# Tuning an antibody against Wzc

The target, from the tyrosine-protein kinase Wzc of a gammaproteobacterium: MTLQQDKPLLLIDTADVRVAEFSLPPGQAGERHYHSNVSEYCYCLEGILSVTLEGCPRKTLSPGERQLIPAGVPHQVANTGEVSCRYLVVQGVGVFDFIRCADTTVSD

The starting antibody Fv, heavy and light variable domains: VH: QVQLQQWGAGLLKPSETLSLTCAVYGGSISINLWSWIRQPPGKGLEWIGEILGTGLTDYNPSLKSRVTISVDTSKNQFSLKLSSVTAADTAVYYCARLFTDSKSEYHANWGQGTLVTVSS VL: DVVMTQSPLSLPVTPGEPASISCRSSQSLLQINGSSFLDWYLQKPGQSPQLLIYLGSNRASGVPDRFSGSGSGTDFTLKISRVEAEDVGVYYCMQLRQTPFTFGQGTKVEIK

Predicted complex (target, then binder):
Amino acid sequence: MTLQQDKPLLLIDTADVRVAEFSLPPGQAGERHYHSNVSEYCYCLEGILSVTLEGCPRKTLSPGERQLIPAGVPHQVANTGEVSCRYLVVQGVGVFDFIRCADTTVSD
Amino acid sequence: QVQLQQWGAGLLKPSETLSLTCAVYGGSISINLWSWIRQPPGKGLEWIGEILGTGLTDYNPSLKSRVTISVDTSKNQFSLKLSSVTAADTAVYYCARLFTDSKSEYHANWGQGTLVTVSS
Amino acid sequence: DVVMTQSPLSLPVTPGEPASISCRSSQSLLQINGSSFLDWYLQKPGQSPQLLIYLGSNRASGVPDRFSGSGSGTDFTLKISRVEAEDVGVYYCMQLRQTPFTFGQGTKVEIK
């Protein structure tokens, strides 16, 4: 069992808007997933956060930088730095879901 | 202080698979990003790919179809396989830790390099 | 891919002279905090590359203060205020903004 992320701090959680802070230890990654109906901003607060959208190069974010993730786009975040990272996720407007992608990242 | 030591076969025939291993000392493989880089003789550096200690990989698109990077946490090691080699794959191969945060006292660490020659 | 272009590719120097190496990226490497995802390496003859400058302008541990990095966004400079004989080798810039991470072609510094 791998503990990939600390429990999120929910700041806003309504029927159609969600805002949460997450932490990732060094070398840890979230699951590859997408959201059917919501766009997401992923905003680095501390440390280094790398964000990969399907079909795009992985980008490195430093504190204050953000990445828009359109609805329906598979994505994955990872802490590629040497210290813990914190990041903010802003999702909306729409009904939230979390659709895990099968682990098919084998050399695509 | 992290140190990297690497090994593997240095002479291959065309179509064989290159296989190199890198051991990590002075730190846990599980908490960092680990890379392979190569340098053809007399030429510049090319990033091959990397692996997080949790197993997530990212590969240079130019090599992606032939590259596999793996981690063995029980041995504190990570490895490179490059299939279907040709003479163009002749290079010195380095394992490395490349990324460093601005506040870290830890800096990039490179293995000693392994010359891999693919016979023609 | 982010293309990194170095100039000059060959730089003969006399010890005691200053030296300057330019690196340009095809995309901005700038972070919001004003630093850039750009590192400089020196590869001395027969050795592995060693980090000199990280994140645009920070000297790595043990690197003499005659080395300095400057620039922002897409244009970067490594300066050696007074070249010493031990500074010979090939200098590379590398971007870490996005994968694949890419290097400049290298600048060979040698004593003339």

The site combines strands and loops. The heavy chain meets the target's Gly27, Gln76 and Thr80 to Glu82, the light chain follows Pro57 to Glu65, and both reach target Arg58. Numbering runs sequentially along each chain, not by an antibody scheme.

All structures and binding effects here are computed, and none has been tested experimentally. In each round, a script mutates the incumbent, the best design so far.

## 1. Heavy Asn32Ser + Thr100Leu

Asn32 grazes target Glu82, while Thr100 hydrogen-bonds to it. Does swapping them change the predicted hold?

Yes, it improves, and both mutations stay. Ser32 takes over bonding to Glu82, and Leu100 rests against target Thr80. The likely benefit is added nonpolar contact while the acid keeps a partner.

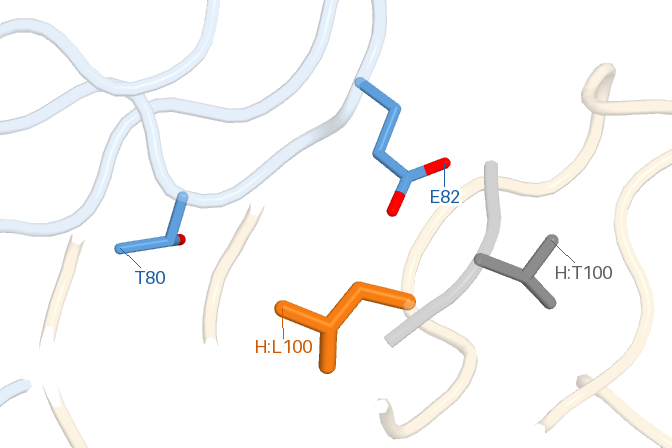
Heavy Thr100Leu beside target Thr80 and Glu82, with the old side chain gray, the new one orange and the target blue. Only one of the repeated predictions is pictured each time, with dashes for its possible hydrogen bonds; the discussion ignores those that don't recur across predictions.

## 2. Light Leu96Phe + Thr99Ala

Leu96's backbone bonds to target Thr60, and Thr99 grips target Arg58 through backbone and side chain. Which way does predicted affinity move?

Sharply down, and the model cannot place the antibody reliably. Alanine lacks threonine's hydroxyl and phenylalanine may crowd the loop, so either could upset CDR-L3's pairing with the target.

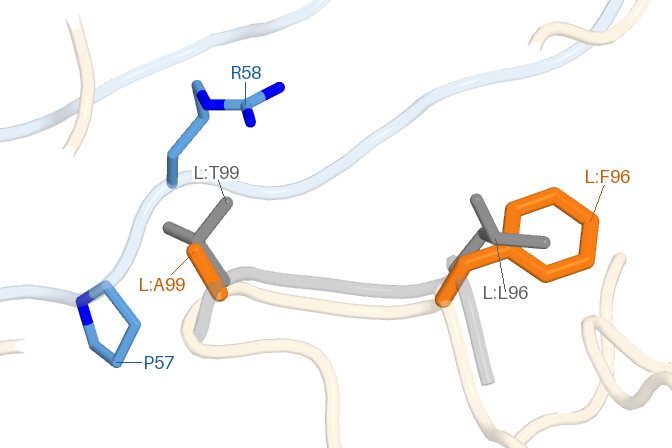
Light Leu96Phe + Thr99Ala near target Pro57 and Arg58.

## 3. Heavy Tyr106Arg + light Ile32Leu

Tyr106 has no lasting target contact. Ile32 lies against target Gly64 and Glu65, bonding to the latter through its backbone. Is this bad news for predicted binding?

Yes, it suffers. Arg106 finds no partner. Leu32 keeps the packing but loses the bond, and light Leu96's bond to target Thr60 goes too, suggesting that the light loops shift.

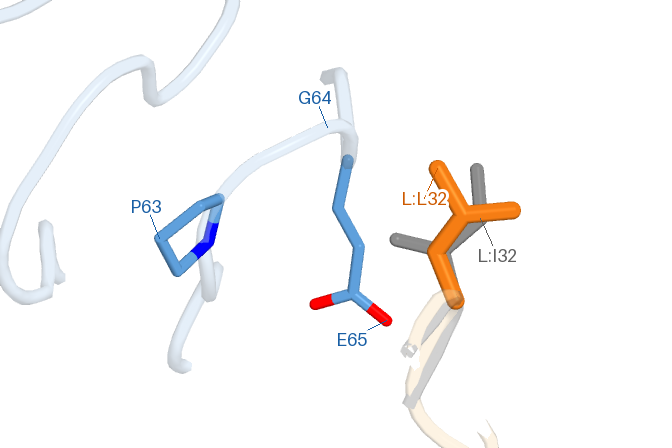
Light Ile32Leu beside target Pro63, Gly64 and Glu65.

## 4. Heavy Thr54Ser + light Leu30Glu

Thr54 bonds to target Gly27's backbone and leans on Gln28, while Leu30 only brushes target Glu65. Does the modeled grip change?

Yes, it tightens, giving a new incumbent. Ser54 keeps those contacts and adds a backbone-to-backbone bond with Gly27, perhaps because dropping a methyl lets the loops approach. Glu30 stays peripheral, and its contribution is unknown.

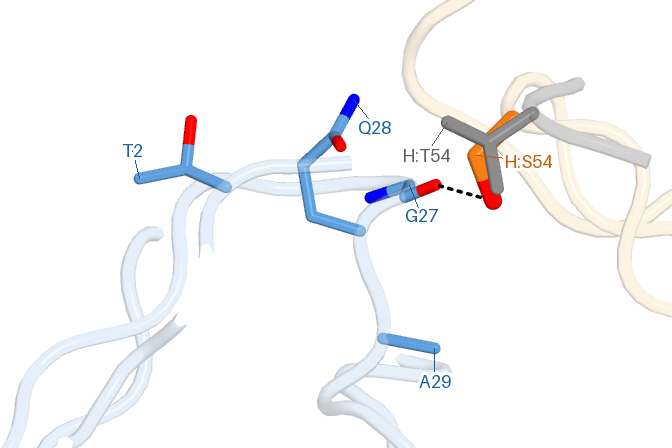
Heavy Thr54Ser with target Thr2, Gly27, Gln28 and Ala29.

## 5. Heavy Ser32Thr + Leu52Arg

Ser32 bonds to target Glu82, and Leu52 nestles against target Gly27, Gln28 and Thr80. Where does computed affinity go?

Far down, with no dependable binding arrangement. A long, charged arginine probably suits that uncharged patch poorly, though threonine's extra methyl could also interfere.

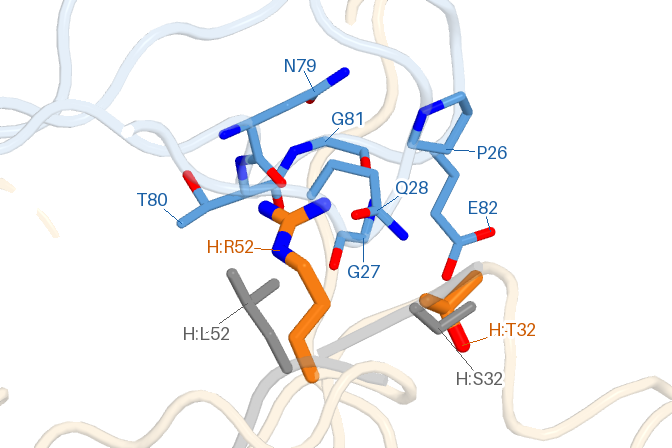
Heavy Ser32Thr + Leu52Arg, overlaid on the incumbent's pose, near target Gly27, Gln28, Thr80 and Glu82.

## 6. Heavy Ile31Ser + Ser102Asn

Ile31 rests on target Pro26, and Ser102 makes no consistent contact. Do these mutations hurt predicted binding?

No, it rises, and both carry forward. Ser31 merely skims target Pro26, Gly27, Gly81 and Glu82, and Asn102 remains unengaged. The contacts do not explain this gain.

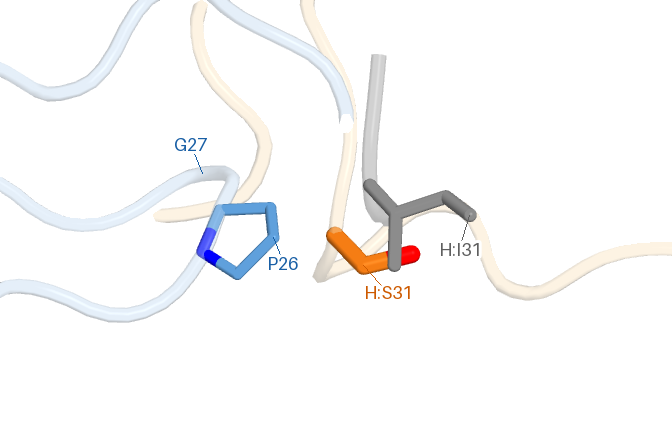
Heavy Ile31Ser beside target Pro26 and Gly27.

## 7. Light Arg97Lys + Phe101Tyr

Arg97 hydrogen-bonds with target Thr60 and forms a salt bridge to Glu65. Phe101 grazes target Arg58 and Thr60. Is this variant expected to hold on differently?

Yes, much more weakly. Lys97 preserves arginine's interactions, but Tyr101 loses touch. Light Leu96 also gives up its Thr60 bond, and light Thr99 its packing on Arg58. Even conservative changes seem able to unsettle this loop.

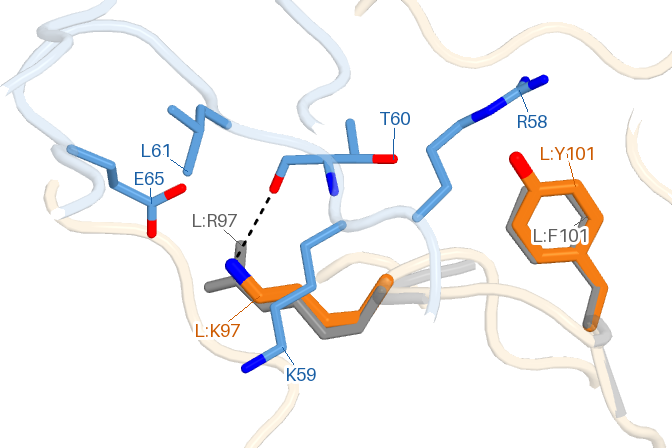
Light Arg97Lys + Phe101Tyr near target Arg58, Thr60 and Glu65.

## 8. Heavy Asp101Arg + light Phe37Tyr

Asp101 touches target Ile48 and bonds to Glu82's backbone. Phe37 sits against target Ile48 and Thr60. In which direction does modeled affinity shift?

Downward, so the incumbent stays. Tyr37 gains hydrogen bonds to target Thr60, Ser62 and Glu65, while Arg101 only presses against Glu82. Neither retains Ile48. Arginine cannot accept a backbone hydrogen bond as aspartate can, and that loss may outweigh tyrosine's additions.

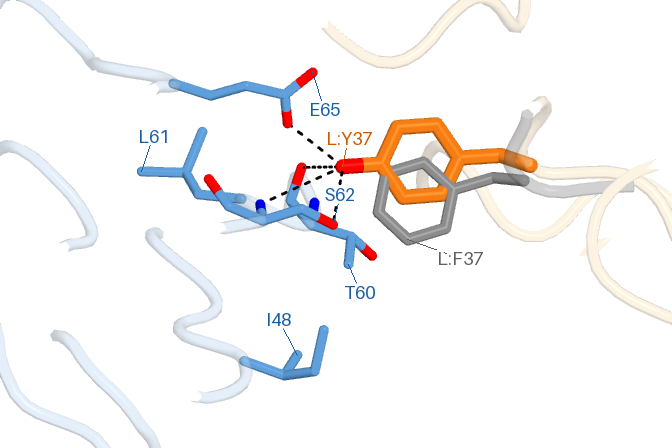
Light Phe37Tyr among target Ile48, Thr60, Ser62 and Glu65.

## 9. Heavy Leu52Pro + Ser54Thr + Gly55Ser

Leu52 covers target Gly27 and Thr80, Ser54 bonds to Gly27, and Gly55 has no stable contact. Does this spell trouble for computed binding?

Yes, serious trouble. Pro52 keeps Gly27 but loses Thr80, Thr54 makes no Gly27 bonds, and Ser55 just skirts the target loop. Threonine bonded here in earlier designs, so adding proline or removing flexible glycine probably reshapes CDR-H2.

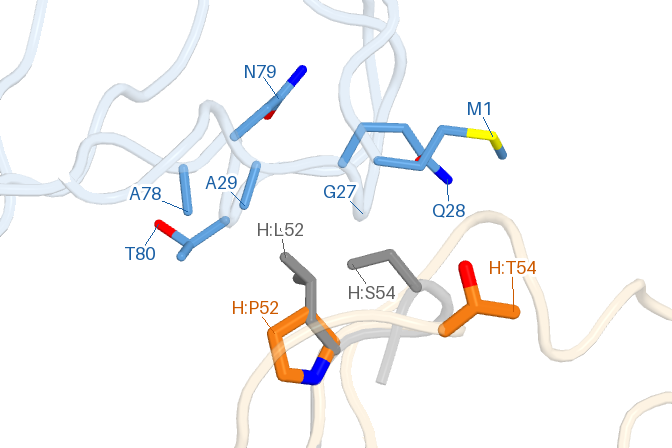
Heavy Leu52Pro + Ser54Thr near target Gly27, Gln28 and Thr80.

## 10. Heavy Leu33Ala + light Ile32Ala + light Phe37Tyr

Leu33 brushes target Arg58 and Thr80. Ile32 contacts target Gly64 and Glu65, and Phe37 meets Ile48 and Thr60. Does the predicted hold change?

Yes, it strengthens, and this becomes the incumbent. Ala33 still grazes Thr80, Ala32 keeps both the packing and the backbone bond to Glu65, and Tyr37 repeats its round 8 bonds. Heavy Ser54 gains a backbone bond with target Thr2, while light Gln31 loses its bond to Ser62.

Tyrosine's hydroxyl plausibly suits this polar patch, which would point to Asp101Arg as round 8's problem. The alanines may help too, since no variant tests tyrosine alone.

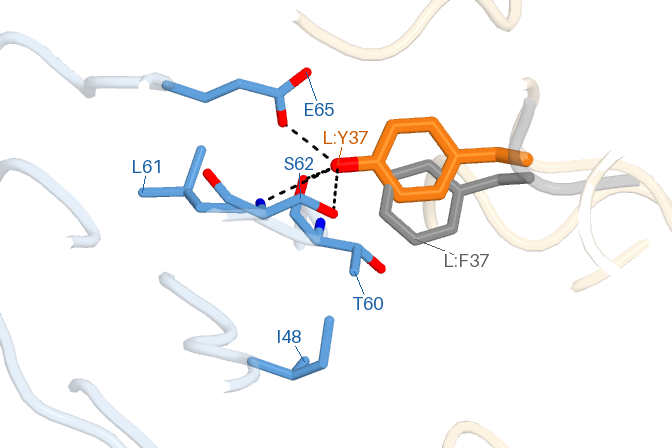
Light Phe37Tyr with target Thr60, Ser62 and Glu65.

## 11. Heavy Ile51Leu + Leu52Glu

Ile51 makes no sustained target contact, while Leu52 lies across target Gly27 and Thr80. Which way does expected affinity head?

Steeply down, and no convincing complex emerges. With arginine, proline and now glutamate all appearing in much weaker designs, position 52 seems to prefer leucine's nonpolar bulk, although each came with other mutations.

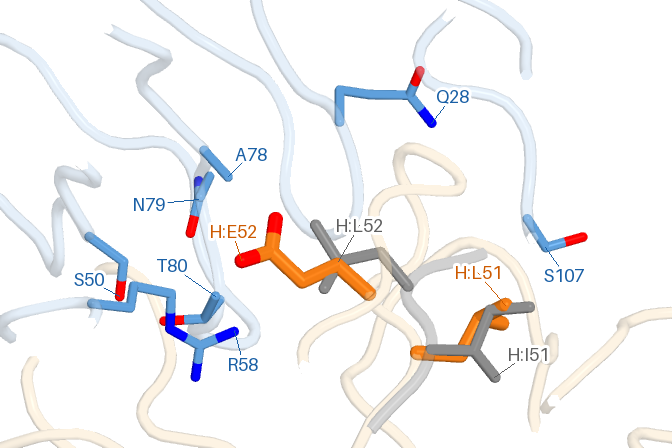
Heavy Ile51Leu + Leu52Glu, overlaid on the incumbent's pose, near target Gln28, Arg58 and Thr80.

## 12. Heavy Ser32Arg + light Phe101Ile

Ser32 bonds to target Glu82, and Phe101 lightly touches target Arg58. Is this a setback for modeled binding?

Yes, it weakens. Arg32 forms a salt bridge with Glu82, but heavy Arg97 stops packing against that residue and heavy Ser54 loses its Thr2 bond. Ile101 loses contact. The larger arginine may displace its neighbors, so a new salt bridge need not be a net gain.

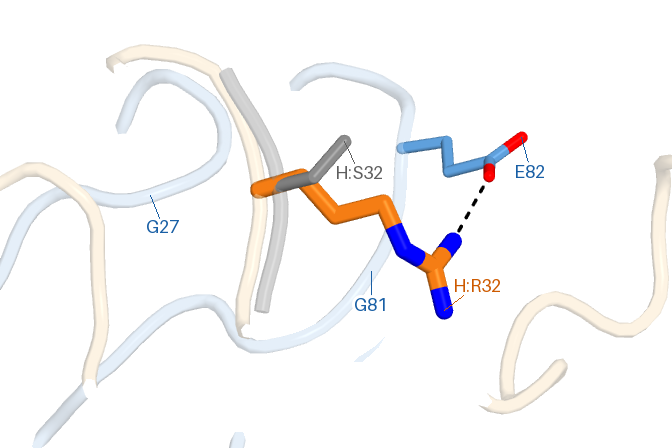
Heavy Ser32Arg near target Gly27, Gly81 and Glu82.

## 13. Heavy Leu56Lys + light Phe101Thr

Leu56 tucks against target Met1, Ala29 and Gln76, while Phe101 skims target Arg58. Does the computed grip differ?

Yes, it is far weaker, and the antibody's placement becomes uncertain. Lysine brings charge to a largely nonpolar contact, and threonine removes a ring that may support CDR-L3. Either could be responsible.

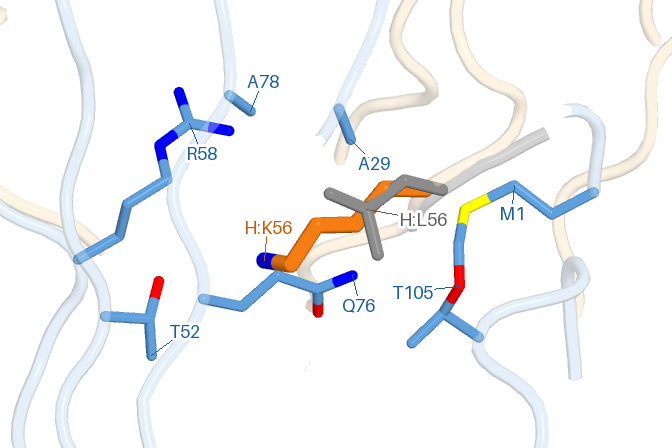
Heavy Leu56Lys, overlaid on the incumbent's pose, near target Met1, Ala29 and Gln76.

## 14. Heavy Ser30Lys + Gly53Pro

Ser30 grazes target Pro26 to Gln28, and Gly53 grazes Gly27. Where does predicted affinity move?

Down. Lys30 brushes only Pro26, although Pro53 settles against Gly27 and heavy Tyr106 gains packing on target Glu82. The contacts offer no clear explanation, though proline may strain the turn.

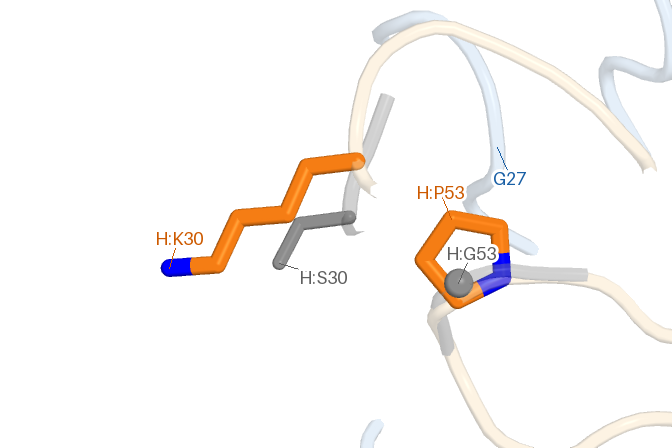
Heavy Ser30Lys + Gly53Pro beside target Gly27.

## 15. Heavy Ser32Glu + heavy Leu56Val + light Gln98Leu

Ser32 bonds to target Glu82, Leu56 meets target Met1, Ala29 and Gln76, and Gln98 lies along target Pro57 and Lys59. Is this bad news for expected binding?

Yes, it falls heavily, leaving no trustworthy pose. Glu32 could repel Glu82, valine may be too short for leucine's contacts, and Leu98 removes a polar group beside a lysine. Their effects cannot be separated.

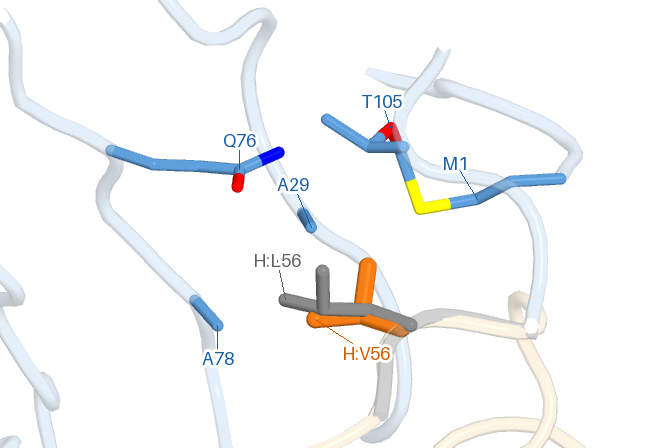
Heavy Leu56Val, overlaid on the incumbent's pose, near target Met1, Ala29 and Gln76.

## The best design

Round 10's design finishes on top, with a confidently modeled interface and far better predicted binding than the start. It carries heavy Ile31Ser + Asn32Ser + Leu33Ala + Thr54Ser + Thr100Leu + Ser102Asn and light Leu30Glu + Ile32Ala + Phe37Tyr.

Its sequence: VH: QVQLQQWGAGLLKPSETLSLTCAVYGGSISSSAWSWIRQPPGKGLEWIGEILGSGLTDYNPSLKSRVTISVDTSKNQFSLKLSSVTAADTAVYYCARLFLDNKSEYHANWGQGTLVTVSS VL: DVVMTQSPLSLPVTPGEPASISCRSSQSLEQANGSSYLDWYLQKPGQSPQLLIYLGSNRASGVPDRFSGSGSGTDFTLKISRVEAEDVGVYYCMQLRQTPFTFGQGTKVEIK

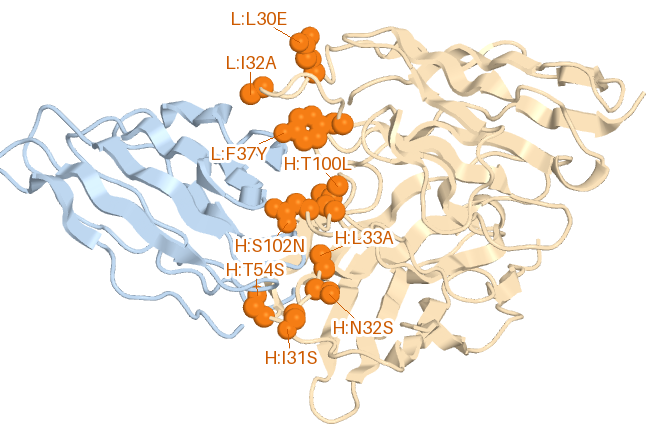
The final complex, with the target pale blue, the antibody pale orange and side chains that differ from the start as orange spheres.

## What this target wants

Because mutations always come in groups, single-position preferences are inferences.

On the heavy chain, the predictions favor small hydroxyl side chains at Ser32 and Ser54, facing target Glu82 and Gly27. They favor nonpolar leucines at 52, against target Gly27 and Thr80, and at 56, against Met1, Ala29 and Gln76. Charge works where it has a partner and room: heavy Glu50 and Asp58 pair with target Arg58, and heavy Arg97 with Glu82.

On the light chain, they favor an intact Leu96 to Thr99 stretch, whose backbone bonds to target Arg58 and Thr60 while light Arg97 bridges to Glu65. Alanine suffices at light 32, and Tyr37 supplies a hydroxyl for the patch around target Thr60, Ser62 and Glu65.

The predictions discourage charge at heavy 52 or 56, proline in CDR-H2, anything larger than serine at heavy 32, and arginine at heavy 101. They also argue for leaving CDR-L3 alone, including light Phe101, which hardly meets the target yet is replaced only in weaker designs.